Q: The target is a DUF4388 domain-containing protein from unclassified Theionarchaea, possibly just one domain of it: MELPKQKKLYSDLETRFTDLESLTKELKKRKLTGLLKLTFDACEGIIFFDDGKIMDGYEIFRDEMPVKDRKGRSTIERSKIEPGKINVYQLPREILQIFVMTLRERPTQTLHTMYADFRKLLNFYVERKLYGTLEVKTTQGRGYVLLDAGKPVDVFFCDRCGSEALEKLLDLVDKEDDCEIDIYSREGGVR

The starting design is a 63-residue minibinder: MRRFSRRERKRIGNALMLLVIIQQAIRVVDSVRNGDDISREELIRSLRSIKESLEIFLYMFYN

Co-folded model of the target and the binder:
């Protein structure tokens, strides 16, 4: 999961120089709504915060479904013994809930750009004013396209956001043989 | 090494997408037939997912 630099509260801290217990206490005091992401060699740990409270976390191992990590305990313990990079993001609660959904729930549909044109898929959502999130898996990371009544309210890819992130995502998808797209759609006209 | 033309890839893609939709529908039917503990909410959610998948397929088929 790659999020834009503009949303970062803390960037590229290292576990060997950072006491994660102390960091989570600071995030509680400032009532963070957002997430903490740890990138380790073998996995990625994510801890969600809502108004300073640790809600839950997930650990993501290569090619596996996210594993629920109660209160981020496994990620916190791993940070004490493994080198990793820490990034903390401040996000609106609505956006945070979307990212939680992509880790907690199965996508409503999975498509492949080998047979489903990504630009046509975007146009489908725009034209029909649909709600949802597209998670596009590329060799350079995951891109996220957030749609609210067909309008791309934000795009996240490779530390970029907005139109720049969308352009980069489209260009890369065009060059790759196949990208997997997970679709997390919501009922249109309600919510 | 390329084995398929653009037109052949499109036909294969359409067939694969239809297969996915059919598999989704079969899973719902099996859940209902076997008396699985599927809630009304889960059933409606599954049917809405199938409906959206069909709409996406039709859009891509005609565009």
């Amino acid at each position: 999961m790659e999020l834009p630099k503009q949303k970062k509260l803390y960037s590229d801290l290292e576990t060997r120089f950072t006491d994660l217990e102390s960091l989570t206490k600071e995030l509680k005091k400032r009532k963070l709504t957002g997430l903490l992401k740890l990138t380790f060699d073998a996995c990625e740990g994510i801890i969600f915060f809502d108004d300073g409270k640790i809600m839950d976390g997930y650990e993501i191992f290569r090619d596996e479904m996210p594993v629920k990590d109660r209160k981020g305990r496994s990620t916190i313990e791993r940070s004490k013994i493994e080198p990793g990079k820490i990034n903390v993001y401040q996000l609106p609660r609505e956006i945070l809930q979307i990212f939680v959904m992509t880790l907690r729930e199965r996508p409503t549909q999975t498509l492949h750009t080998m047979y489903a044109d990504f630009r046509k898929l975007l146009n489908f959502y725009v034209e029909r004013k649909l709600y949802g999130t597209l998670e596009v898996k590329t060799t350079q990371g995951r891109g996220y396209v957030l749609l609210d009544a067909g309008k791309p309210v934000d795009v996240f890819f490779c530390d970029r956001c907005g139109s720049e992130a969308l352009e980069k995502l489209l260009d890369l998808v065009d060059k790759e043989d196949d990208c997997e797209i997970d679709i997390y759609s919501r009922e249109g006209g309600v919510r | 090494m390329r084995r398929f033309s653009r037109r052949e890839r499109k036909r294969i893609g359409n067939a694969l997408m239809l297969l996915v939709i059919i598999q989704q529908a079969i899973r719902v039917v099996d859940s209902v037939r076997n008396g699985d503990d599927i809630s009304r909410e889960e059933l409606i959610r599954s049917l809405r997912s199938i409906k959206e998948s069909l709409e996406i397929f039709l859009y891509m088929f005609y565009n």

How does it sit?

A: Its second helix makes most of the contacts. Binder Ile56 rests among the target's Leu111, Leu121, Phe124 and Tyr125, with Glu52, Tyr59 and Met60 alongside. From the first helix, Leu16 and Met17 reach the target's loop residue Tyr115. All structures and binding changes here come from a prediction model, with nothing measured in the lab. Each variant is compared with its parent, the best design up to that point.

Q: What does Leu16 to Phe do in the binder's first helix?

A: It scores level with the parent and is not kept. Leucine already lies against the target's Tyr115, and the larger ring also reaches Met114, with no predicted benefit.

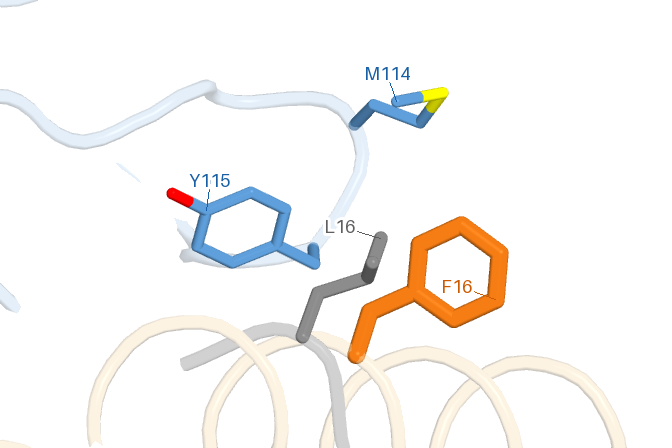
Leu16 to Phe beside Met114 and Tyr115, with the old side chain gray, the new one orange and the target's residues blue. Dashes in these pictures mark polar contacts in a single prediction; only those that persist from model to model count as bonds in the text.

Q: And Met17 to Leu, next door?

A: This variant scores above the parent and takes its place. Methionine touches the target's Leu111 and Tyr115, while leucine keeps only Tyr115. Elsewhere, binder Glu52 gains a hydrogen bond to the target's Gln109. A shorter, less flexible hydrophobic side chain may let the helices settle more comfortably.

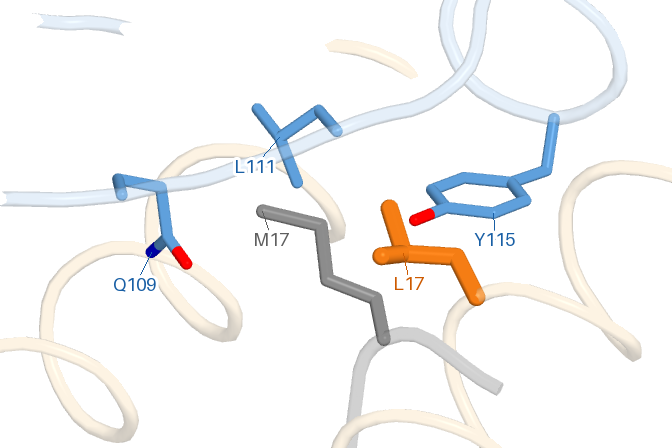
Met17 to Leu, with the target's Gln109, Leu111 and Tyr115.

Q: What about Tyr59 to Lys, near the end of the second helix?

A: It scores far below the parent. Tyrosine lies against the target's Lys120, Phe124 and Glu127 and hydrogen-bonds to that glutamate. With lysine, the model cannot place the binder reliably. Losing the broad ring and bringing a positive charge near Lys120 could both contribute.

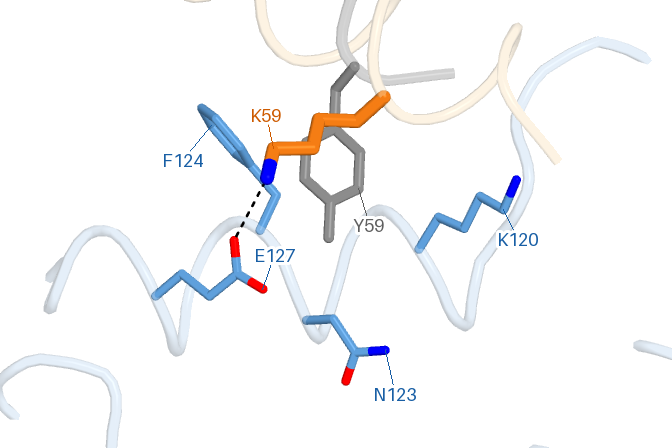
Tyr59 to Lys, with the target's Lys120, Asn123, Phe124 and Glu127.

Q: How does Glu52 to His fare, midway along that helix?

A: Below the parent. Glutamate hydrogen-bonds to the target's Gln109 and Tyr125. Histidine keeps the Tyr125 bond and adds contact with Phe124, but touches Gln109 without bonding to it. Binder Glu42 also loses its salt bridge to the target's Arg106. A flexible carboxylate seems better suited to linking Gln109 and Tyr125 than a ring is.

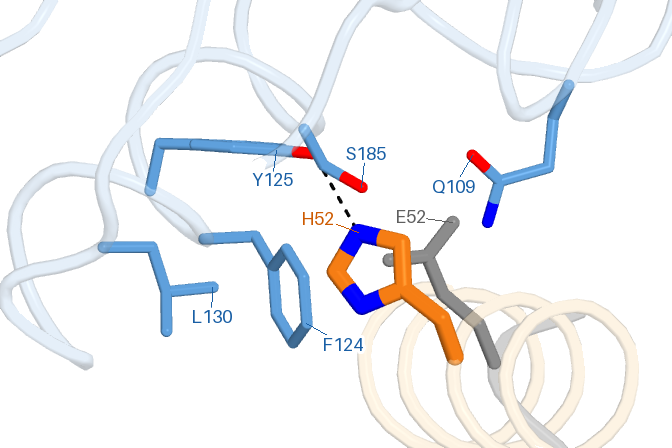
Glu52 to His, with target residues including Gln109, Phe124 and Tyr125.

Q: What happens with Tyr59 to Ser?

A: The variant scores below the parent. Serine only grazes the target's Phe124, giving up the ring's broad contact and the hydrogen bond to Glu127. Binder Asn63 also loses its backbone hydrogen bond with the target's Lys120. Taken with the lysine result, this suggests that the aromatic ring helps seat this end of the helix.

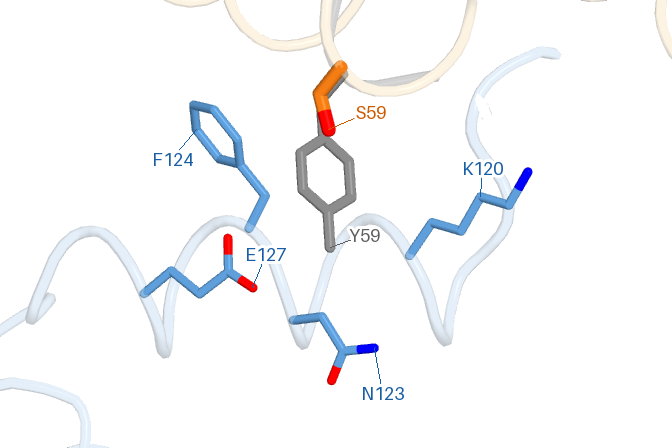
Tyr59 to Ser, with the target's Lys120, Asn123, Phe124 and Glu127.

Q: And Arg45 to Phe, earlier in the second helix?

A: That scores below the parent. Arginine lies against the target's Arg106, despite their like charges, and hydrogen-bonds to the backbone of Pro107. Phenylalanine touches Arg106 and Thr108 but cannot make that bond. Binder Glu52 also loses its hold on the target's Gln109, so the cost may arise away from the mutation.

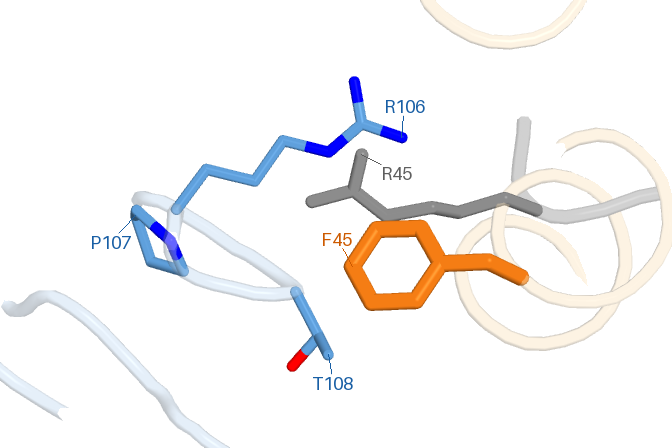
Arg45 to Phe, with the target's Arg106, Pro107 and Thr108.

Q: What comes of Gly13 to Lys, in the first helix?

A: It scores above the parent and is carried forward along with Leu17. Glycine hardly reaches the target's Tyr115, whereas lysine lies against it. The lysine's hydrocarbon stretch plausibly covers the ring, and lysine also favors a helix more than glycine does. The gain comes even though binder Arg48 loses a salt bridge to the target's Glu187.

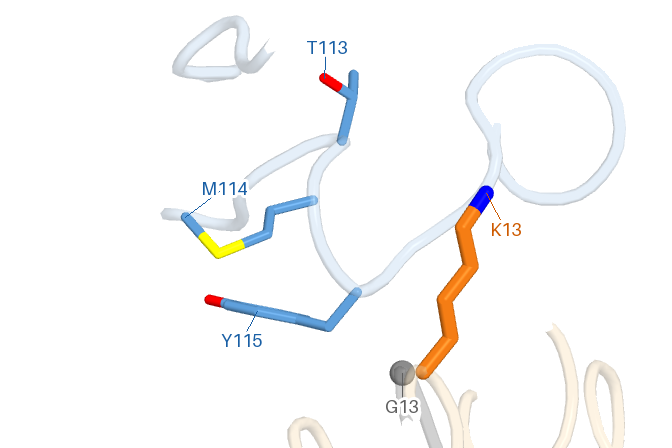
Gly13 to Lys, with the target's Thr113, Met114 and Tyr115.

Q: How about Gln24 to Arg together with Arg27 to Asp, further along that helix?

A: The pair scores above the parent, and both mutations join the design. Gln24 only brushes the target's Gln109, while the longer arginine hydrogen-bonds to it and to the backbone of Thr110. Position 27 has no lasting target contact before or after. Binder Ser49 gains a bond to the target's Thr108 backbone, and Ser53 loses one to Gln109. Arginine's reach to this strand is a plausible explanation, but neither mutation is tested alone.

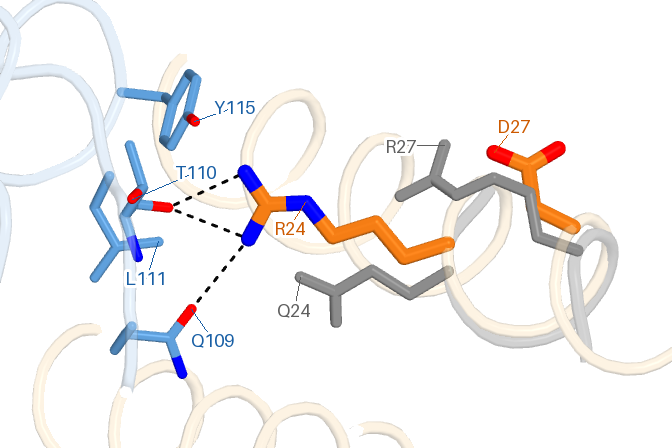
Gln24 to Arg and Arg27 to Asp, with the target's Gln109, Thr110, Leu111 and Tyr115.

Q: What does Arg48 to Lys do in the second helix?

A: The score is about the same, so the parent stays. In this parent Arg48 again forms a salt bridge with the target's Glu187, and lysine does likewise. Either positive side chain appears to serve.

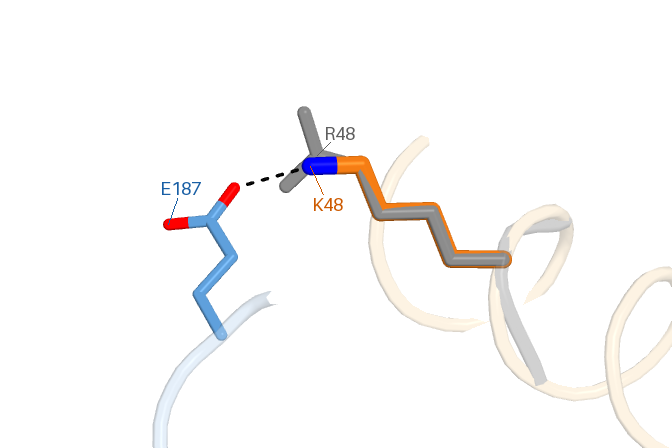
Arg48 to Lys, with the target's Glu187.

Q: And Arg45 to Gln?

A: It scores on a par with the parent, which keeps its arginine. Glutamine makes no consistent target contact, so the contacts with the target's Arg106 and Pro107 disappear, as does binder Glu42's salt bridge to Arg106. Relief from the like-charge pairing may offset those losses, or this edge may simply contribute little.

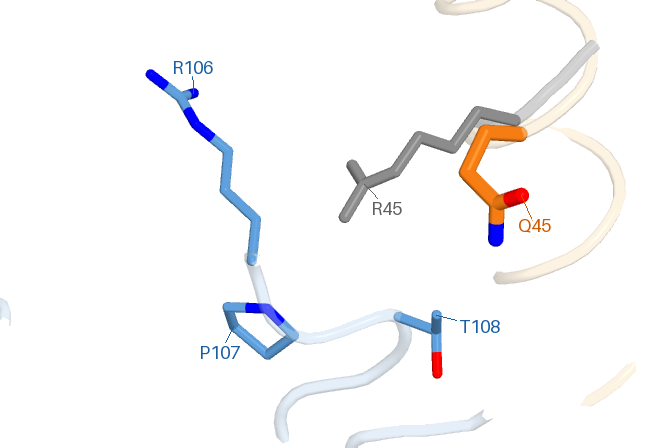
Arg45 to Gln, with the target's Arg106, Pro107 and Thr108.

Q: What about Leu17 to Asp, in the first helix?

A: This one scores far below the parent. Leucine rests against the target's Tyr115. With aspartate the binder shifts, and the new side chain touches Thr110, Leu111 and Tyr115 and hydrogen-bonds to His112 and Tyr115. Binder Arg6 and Arg9 gain salt bridges to the target's Asp177, but Val20 leaves Tyr115 and Arg24 loses its bond to Gln109. Putting a charge into a hydrophobic contact probably costs more than the new polar contacts return.

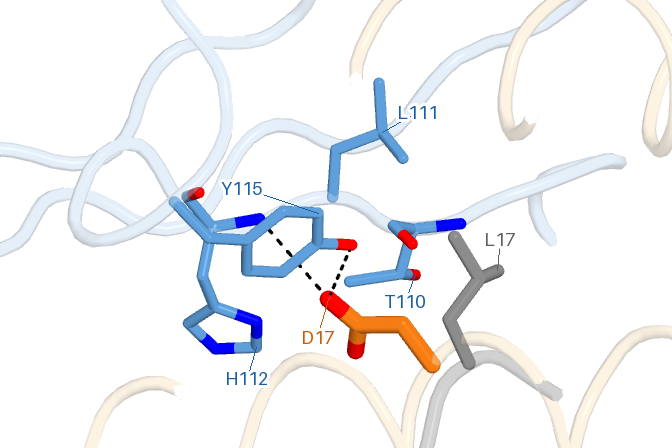
Leu17 to Asp, with the old binder laid onto the new pose beside the target's Thr110, Leu111, His112 and Tyr115.

Q: How does Ile56 to Asn fare, in the second helix?

A: Far below the parent. Isoleucine sits among the target's Leu111, Leu121, Phe124 and Tyr125, and with asparagine no dependable binding arrangement emerges. A polar amide is probably a poor match for such a hydrophobic patch.

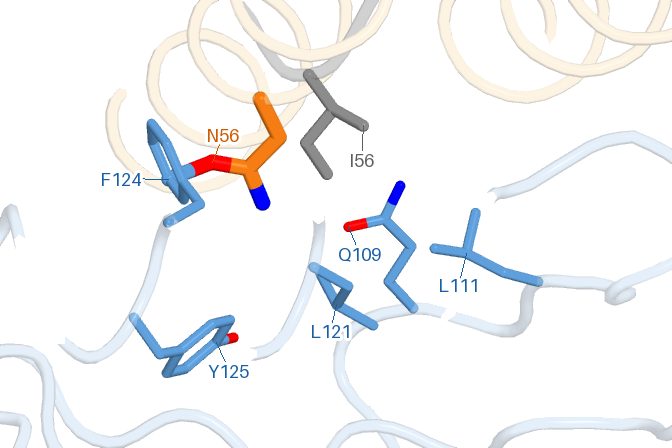
Ile56 to Asn, with the target's Gln109, Leu111, Leu121, Phe124 and Tyr125.

Q: And Ile56 to Trp?

A: It also scores far below the parent, and the binder's placement is again uncertain. Tryptophan is hydrophobic, but likely too bulky for the space that isoleucine fills.

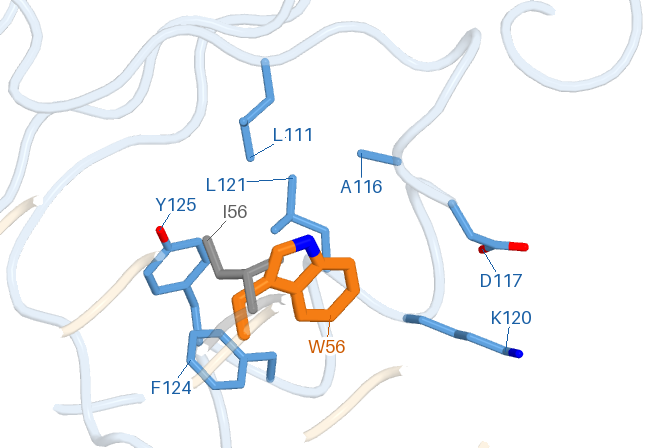
Ile56 to Trp, with target residues including Leu111, Leu121, Phe124 and Tyr125.

Q: What happens with Ile56 to Leu?

A: Leucine scores far below the parent too. It keeps contact with the target's Leu111, Leu121 and Phe124 but loses Tyr125, and binder Tyr59 loses its hydrogen bond to the target's Glu127. Leucine is the same size as isoleucine and branches one carbon further out, which suggests that exact shape matters here as well as hydrophobicity.

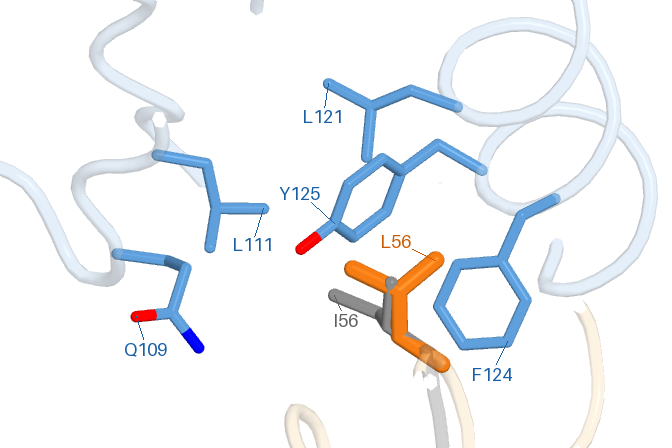
Ile56 to Leu, with the target's Gln109, Leu111, Leu121, Phe124 and Tyr125.

Q: How about Glu52 to Asp with Ser53 to Val, neighbors in that helix?

A: Together they score below the parent. Aspartate keeps the charge but is shorter, losing the hydrogen bonds to the target's Gln109 and Tyr125 and only skimming Gln109. Valine rests against Gln109 and Leu111, where serine hardly touched Gln109. Binder Glu42 and Arg45 also lose contact with the target's Arg106. Lost reach at position 52 is a reasonable suspect, though the two effects cannot be separated.

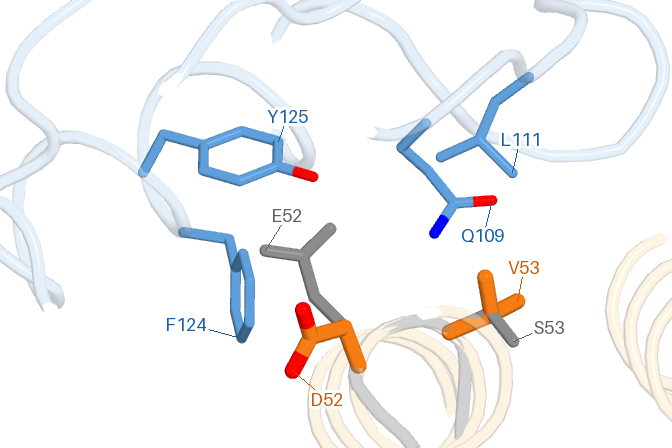
Glu52 to Asp and Ser53 to Val, with the target's Gln109, Leu111, Phe124 and Tyr125.

Q: And Glu52 to Asn?

A: That variant scores far below the parent. Asparagine makes only slight contact with the target's Gln109 and loses glutamate's bonds to it and to Tyr125. Binder Arg24 and Ser49 each lose a hydrogen bond to Gln109, although Ser53 gains one. Glutamate's length and charge may help organize this whole polar network.

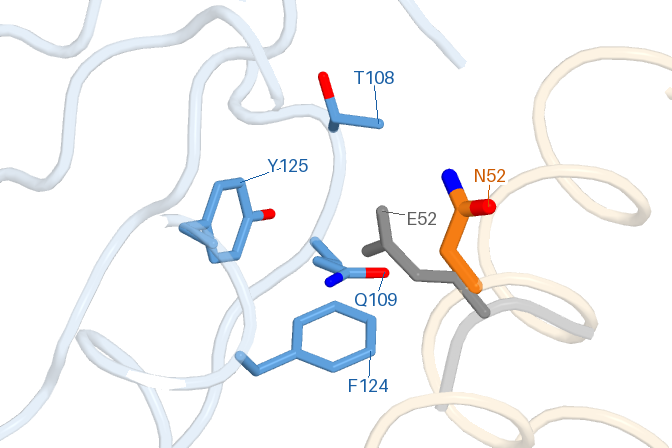
Glu52 to Asn, with the target's Thr108, Gln109, Phe124 and Tyr125.

Q: What does Arg45 to Phe do alongside Ser49 to Asn, a helical turn away?

A: The pair scores about even with the parent and is not adopted. Phenylalanine again touches the target's Arg106 and Thr108, giving up the Pro107 bond. Asparagine keeps serine's backbone-mediated bonds with Thr108 and Gln109 and lies against Thr108, but loses the side-chain bond to Gln109, as does binder Arg24. Phe45 alone scored below an earlier parent, so either Asn49 or the changed background could explain the difference.

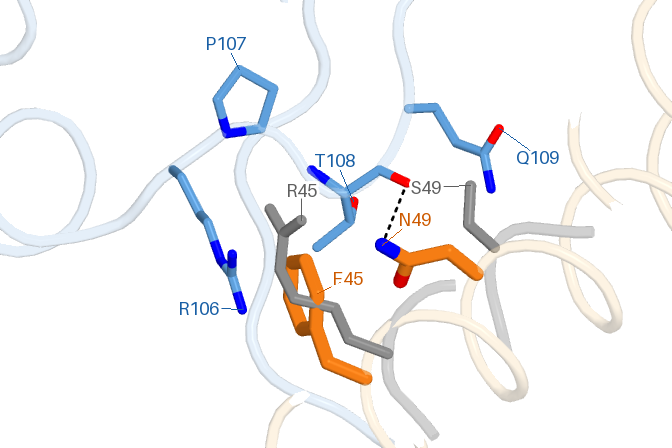
Arg45 to Phe and Ser49 to Asn, with the target's Arg106, Pro107, Thr108 and Gln109.

Q: Which design is best overall?

A: The one carrying Gly13 to Lys, Met17 to Leu, Gln24 to Arg and Arg27 to Asp, all in the first helix. It scores far above the starting design, and its interface is predicted with confidence.

Its sequence is: MRRFSRRERKRIKNALLLLVIIQRAIDVVDSVRNGDDISREELIRSLRSIKESLEIFLYMFYN

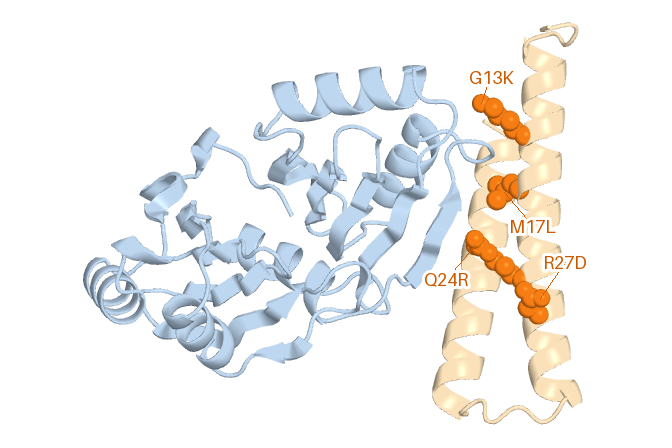
The whole final complex, with the target pale blue, the binder pale orange and the side chains that differ from the start as orange spheres.

Q: What does this target want from a binder?

A: The predictions favor a closely fitted hydrophobic center with long polar side chains beside it. Binder position 56 needs isoleucine's shape against the target's Leu111, Leu121, Phe124 and Tyr125. Position 59 favors tyrosine, covering Lys120 and Phe124 and bonding to Glu127. Position 52 favors glutamate, long enough to link Gln109 and Tyr125.

On the binder's first helix, the predictions favor Lys13 and Leu17 against the target's Tyr115, and Arg24 reaching Gln109 and Thr110, though that arginine is only assessed together with Asp27. The edges allow more choice: leucine or phenylalanine at 16, arginine or glutamine at 45, and arginine or lysine at 48.

The changes to avoid are a polar, bulkier or differently branched residue at 56, loss of the ring at 59, a shorter side chain or histidine at 52, and a negative charge at 17. Extra contacts do not by themselves improve predicted binding, especially when they come at the expense of these central ones.